Scientist: The target is a DUF3572 domain-containing protein from Paracoccaceae: MAPRRDSSLTLSEAETVALQALDYIAGTDDLLHVFVNATGIEAARLPGAAQDPEFLAAVLDFVLMDDAWVLGCAEAAGIVPEAVPRARAALPGGTLPNWT

The starting binder is a nanobody, numbered sequentially along its chain rather than by an antibody scheme: EVQLVESGGGLVQAGGSLRLSCVASGINSNIQYMAWYRQPPGNERDWVATIMRRAILYADSVKGRFTVSRDNAKNTLYLQMNSLEPEDTATYYCWDLIQKIWGQGTLVTVSS

Where does it sit?

Colleague: On a helical surface. The binder's CDR2 backbone hydrogen-bonds to target D23, and Y33 of CDR1 lies alongside. Framework residues Y37 and W47 meet target Q51 and P47 respectively, while CDR3 reaches target E15, T16 and Q51. Every structure and binding outcome here is computed, not measured.

Scientist: Binder A55 rests against target A26, and its backbone hydrogen-bonds to D23. What does the swap A55L do?

Colleague: It brings a large predicted loss, and the mutant cannot be placed reliably on the target. Leucine is probably too bulky where the loop runs so close to the helix.

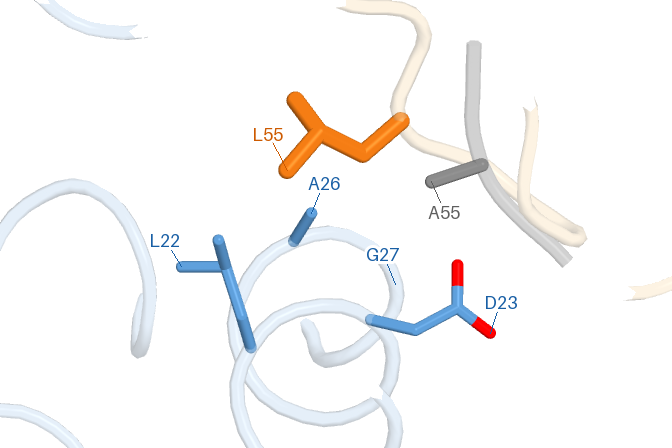
A55L beside target L22, D23, A26 and G27, with the old side chain gray, the new one orange and target residues blue. Only one of the repeated predictions is pictured each time, with dashes for its possible hydrogen bonds; the text goes by what most predictions agree on, which may be fewer bonds.

Scientist: Binder Y33 covers target L19, Q20 and D23, while L97 in CDR3 grazes target L19 and A50. What about Y33R with L97A?

Colleague: The predicted loss is large, with no dependable binding pose. Arginine may replace the flat ring poorly, and alanine offers less nonpolar surface, but their effects can't be separated.

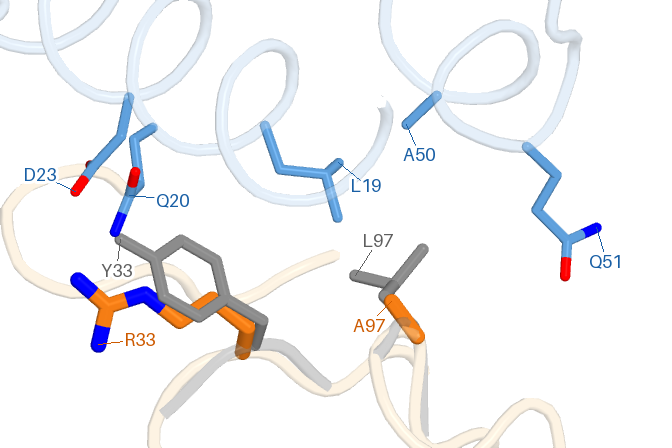
Y33R and L97A, laid onto the earlier pose, near target L19, Q20, D23 and A50.

Scientist: And Y33G alone, over that same patch?

Colleague: Also a large predicted loss, and no clear placement. Glycine removes the whole side chain and may loosen CDR1, suggesting that the ring provides important packing.

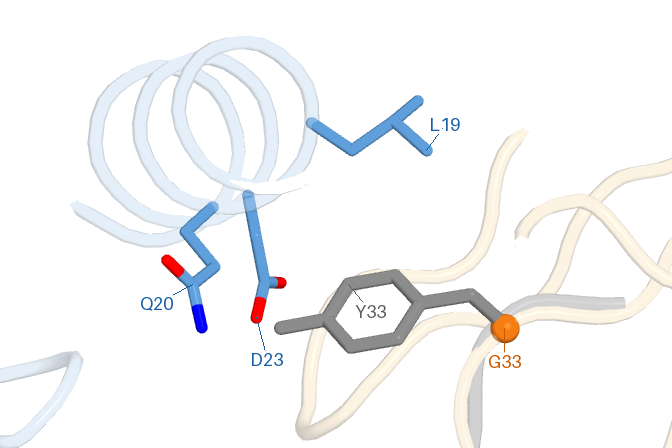
Y33G, laid onto the earlier pose, facing target L19, Q20 and D23.

Scientist: Binder R54 touches target D23 and A76, with a backbone hydrogen bond to D23, and binder I98 meets target T16. How does R54T with I98F fare?

Colleague: It suffers a large predicted loss. Yet T54 keeps the backbone bond and adds another hydrogen bond to D23, while F98 reaches target T16 and L19. The A76 contact goes, but the contacts don't readily explain such a drop.

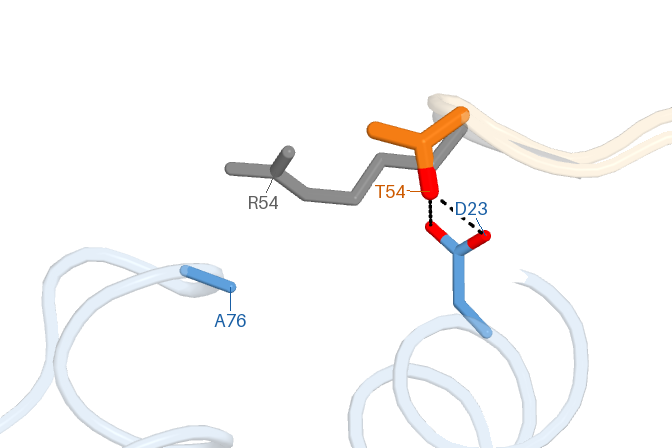
R54T beside target D23 and A76.

Scientist: Take M52F, A55N and K100Y together. Binder M52 lies against target L22 and D23, A55 sits by target D23 and A26, and K100 forms a salt bridge with target E15.

Colleague: That gives a large predicted loss, with no trustworthy pose. Tyrosine cannot keep the charge pair, and asparagine may crowd position 55, though no single swap can be blamed.

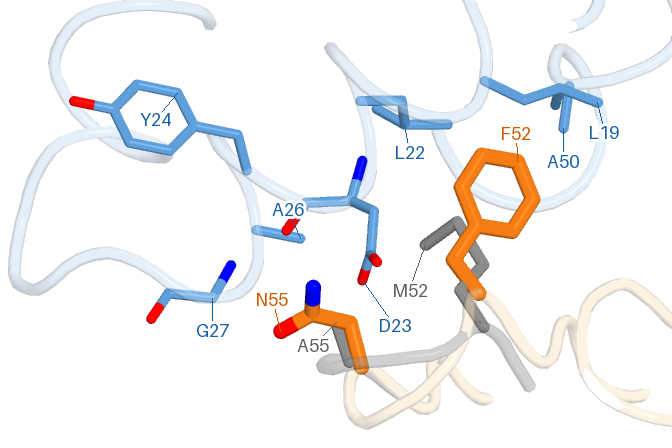
M52F and A55N, laid onto the earlier pose, near target L22, D23 and A26.

Scientist: What if M52R alone replaces the methionine beside target L22 and D23?

Colleague: A large loss is predicted, and the binder finds no settled position. Although arginine could pair with aspartate, its charge is probably unwelcome against the nonpolar L22.

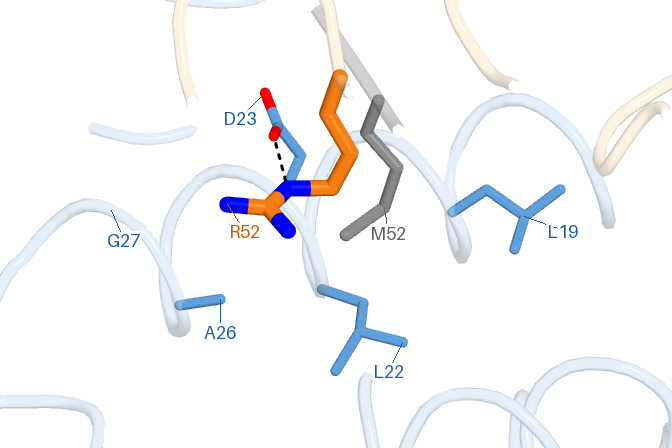
M52R among target L19, L22, D23 and A26.

Scientist: Binder L57, in CDR2, leans on target P47. What comes of L57M?

Colleague: Predicted binding is essentially unchanged. Methionine meets the same proline, apparently as a comparable nonpolar partner. The starting design remains the running best.

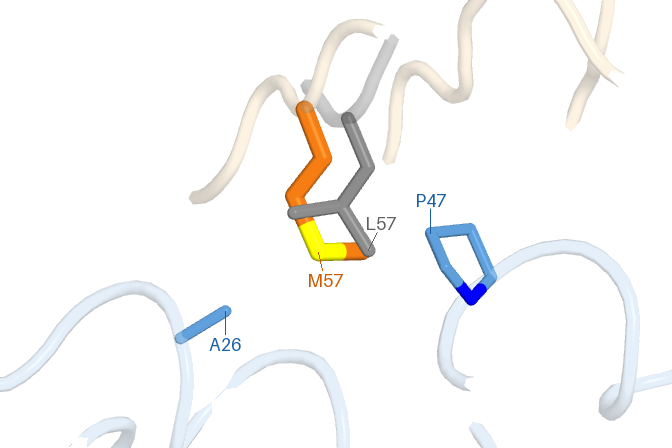
L57M next to target A26 and P47.

Scientist: How about M52F, L97E and I98K? The old residues touch target L22 and D23, L19 and A50 lightly, and T16, respectively.

Colleague: The mutant shows a large predicted loss and no reliable pose. Two new CDR3 charges near the nonpolar target L19 could be costly, but the phenylalanine's part is unresolved.

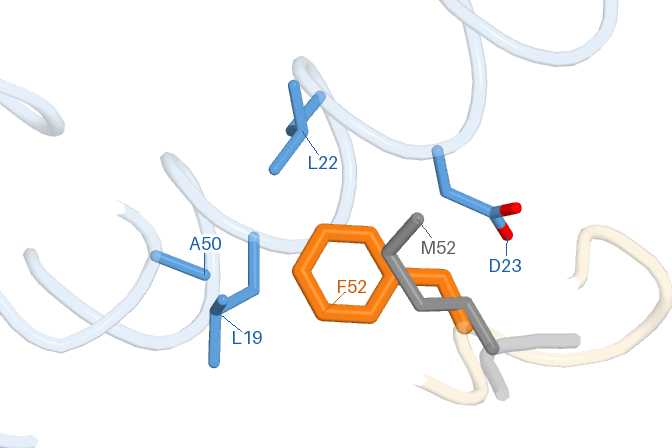
M52F, laid onto the earlier pose, near target L19, L22, D23 and A50.

Scientist: Back at the binder tyrosine covering target L19, Q20 and D23, what does Y33D give?

Colleague: Another large predicted loss, with the placement uncertain. Aspartate may repel D23, but the missing ring is the simpler inference, since it also fits the glycine and arginine mutants.

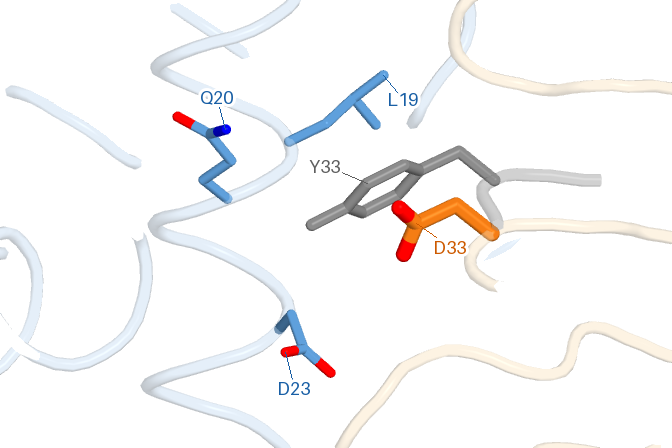
Y33D facing target L19, Q20 and D23.

Scientist: Binder R53 bonds through its backbone to target D23, Y58 has no lasting target contact, and L97 brushes target L19 and A50. What happens with R53Y, Y58L and L97S?

Colleague: There is a predicted loss. Y53 keeps the backbone bond, S97 only grazes L19, and binder Y37 loses its hydrogen bond to target Q51. That side of the interface may loosen, though which swap is responsible is unclear.

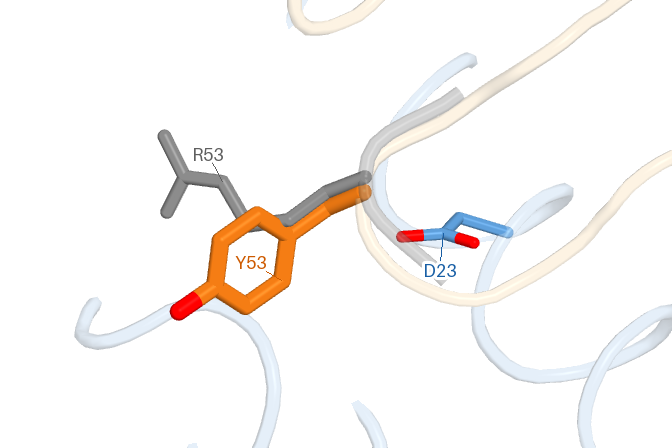
R53Y beside target D23.

Scientist: And L97Y alone, where the leucine skims target L19 and A50?

Colleague: A predicted gain makes this the running best. Y97 lies against target L19, A50 and Q51 and hydrogen-bonds to the backbone of P47. It seems to fill space that leucine left open, outweighing the contacts that binder M52 and L57 lose with target L22 and P47.

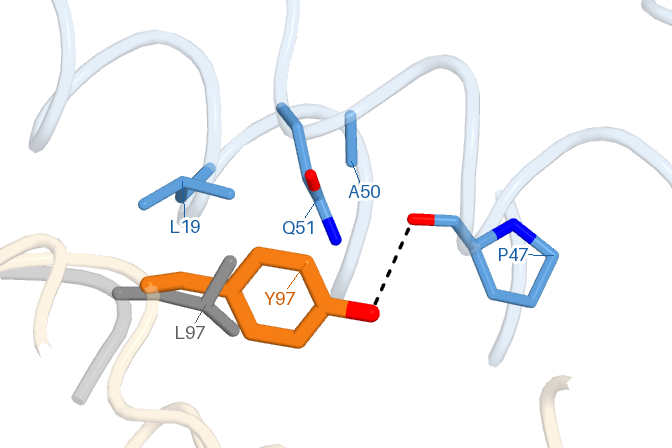
L97Y among target L19, P47, A50 and Q51.

Scientist: From there, consider R53K, Y97F and I98V. Binder R53 has its backbone bond to target D23, Y97 has those new contacts, and I98 now only brushes target T16 and L19.

Colleague: The result is a predicted loss. K53 and V98 behave like their predecessors, and binder L57 gains target A26. F97 keeps the ring's packing but lacks the hydroxyl that bonds to target P47. That is the likeliest cause, although it isn't isolated.

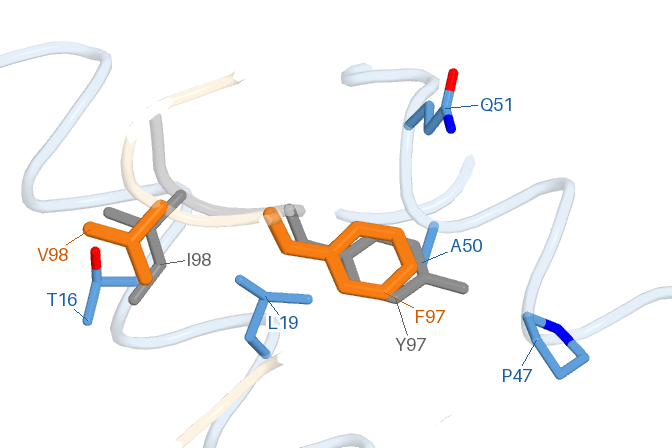
Y97F and I98V near target T16, L19, P47, A50 and Q51.

Scientist: What about Y97H by itself, replacing the ring that spans target L19, P47, A50 and Q51?

Colleague: It too comes out as a predicted loss. Histidine keeps only L19, probably being too short to bridge the site. Binder Y33 also loses target Q20, and new contacts from binder W47, M52 and L57 to target G48, L22 and A26 don't compensate.

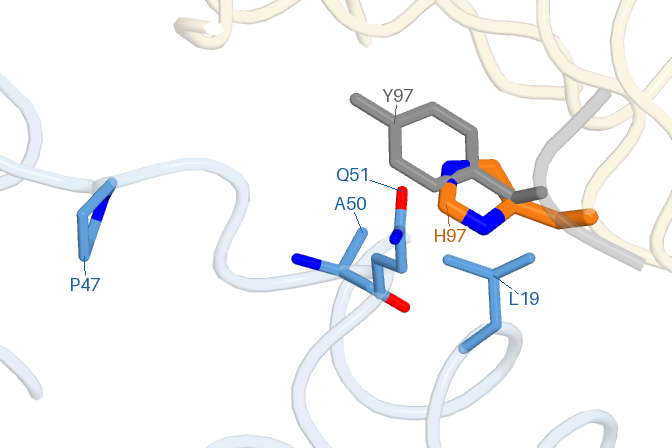
Y97H among target L19, P47, A50 and Q51.

Scientist: Binder K100 pairs with target E15. How does K100G do?

Colleague: The predicted loss is large. Glycine makes no steady contact, although binder L57 regains target P47. The salt bridge probably matters, and extra flexibility in CDR3 may add to the cost.

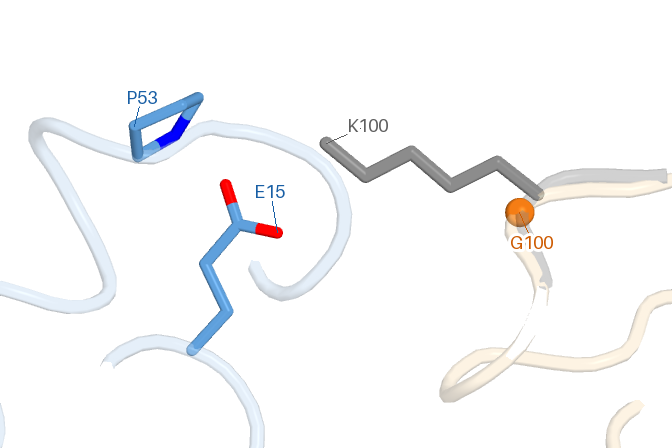
K100G near target E15 and P53.

Scientist: In the running best, M52 touches target D23, R53 bonds to it through the backbone, and L57 grazes target P47. What do M52F, R53I and L57F do together?

Colleague: They yield a predicted gain, and all three are carried forward. F52 meets target L22 and D23, F57 covers target A26 and P47, and I53 keeps the backbone bond. The rings plausibly fill out the nonpolar packing, though no swap earns separate credit. The earlier losses involving M52F may therefore reflect its companions or the different background.

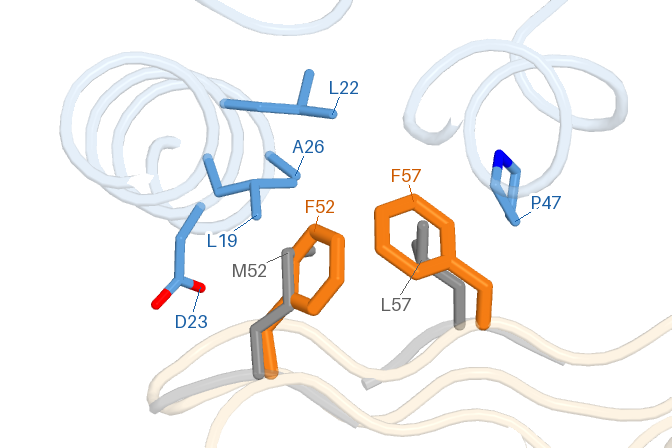
M52F and L57F against target L22, D23, A26 and P47.

Scientist: With binder F52 against target L22 and D23, and K100 paired with target E15, what follows from F52R and K100N?

Colleague: A large predicted loss, without a credible pose. Either could contribute, since arginine at 52 and removal of the lysine at 100 were each costly alone.

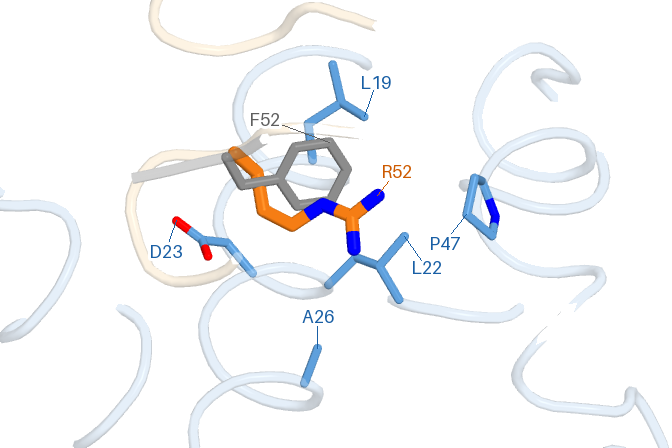
F52R, laid onto the earlier pose, near target L19, L22, D23 and A26.

Scientist: Binder F57 covers target A26 and P47, while Y97 touches target L19, P47, A50 and Q51 and bonds to the P47 backbone. What about F57L with Y97L?

Colleague: Restoring both leucines causes a large predicted loss. L57 still reaches both partners and binder W47 picks up target A44, but L97 retains only L19. That points toward the missing tyrosine, without clearing the other swap.

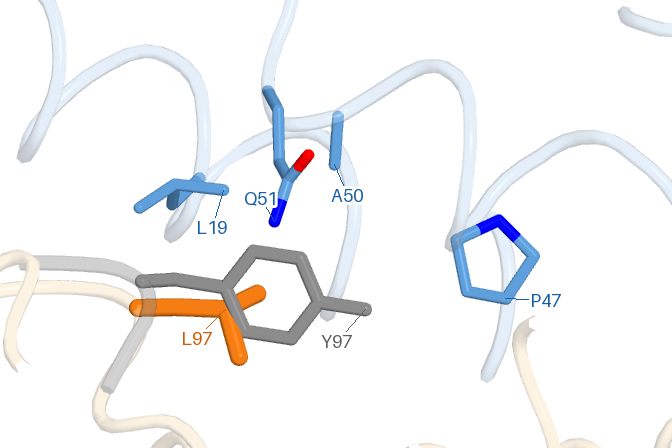
Y97L among target L19, P47, A50 and Q51.

Scientist: Binder N30, in CDR1, has no steady target contact. R54 now touches target D23 and A76, with a salt bridge and a backbone hydrogen bond to D23, plus a bond to the A76 backbone. How does N30S with R54I fare?

Colleague: It earns a predicted gain and becomes the running best. I54 gives up the salt bridge and A76, but keeps the backbone bond and settles against target D23 and G27. S30 makes no lasting contact. Snug packing over a glycine may be worth more than an exposed charge pair, though an indirect effect of S30 is possible.

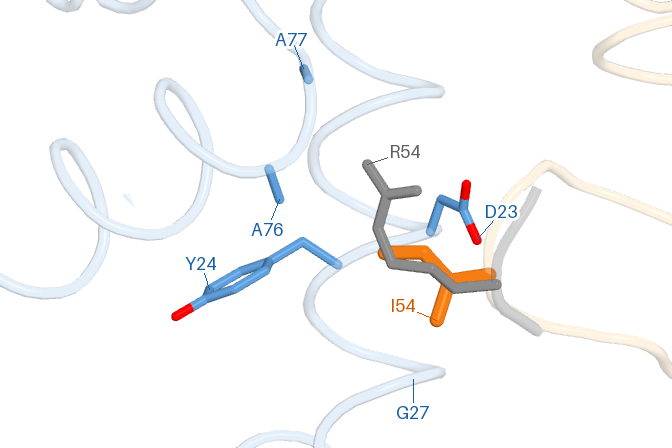
R54I near target D23, Y24, G27 and A76.

Scientist: Which design is best overall?

Colleague: That one, with a large predicted gain over the start and a confidently modelled interface. It carries N30S, M52F, R53I, R54I, L57F and L97Y: EVQLVESGGGLVQAGGSLRLSCVASGINSSIQYMAWYRQPPGNERDWVATIFIIAIFYADSVKGRFTVSRDNAKNTLYLQMNSLEPEDTATYYCWDYIQKIWGQGTLVTVSS

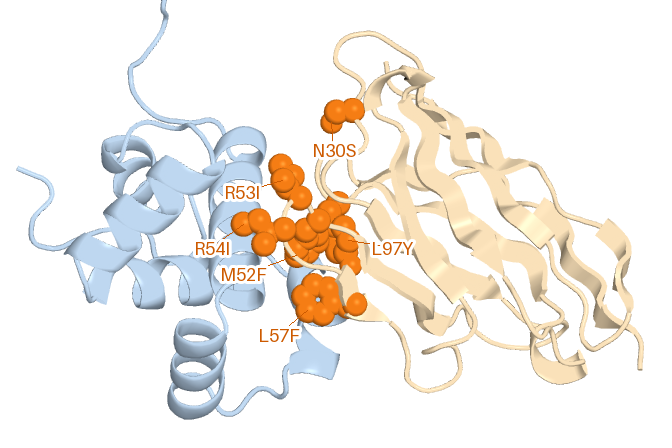
The final complex, with the target pale blue, the binder pale orange and side chains that differ from the start as orange spheres.

Scientist: So what does this target want from a binder?

Colleague: The predictions favor a CDR2 whose backbone at 53 to 55 hydrogen-bonds to target D23, with nonpolar side chains around it. That means a small alanine at 55 and, on evidence from combined swaps, isoleucine at 54 and phenylalanines at 52 and 57 against target L22, A26 and P47. They also favor tyrosine at binder 33 over target L19, Q20 and D23, tyrosine at 97 reaching the target's P47 backbone, and lysine at 100 opposite target E15. Binder Y37, W47 and W95 keep contacts with target Q51 or P47, but no swap tests them.

The predictions argue against losing the ring at binder 33, putting arginine at 52, adding bulk at 55, shortening the tyrosine at 97 or dropping its hydroxyl, and removing the positive charge at 100.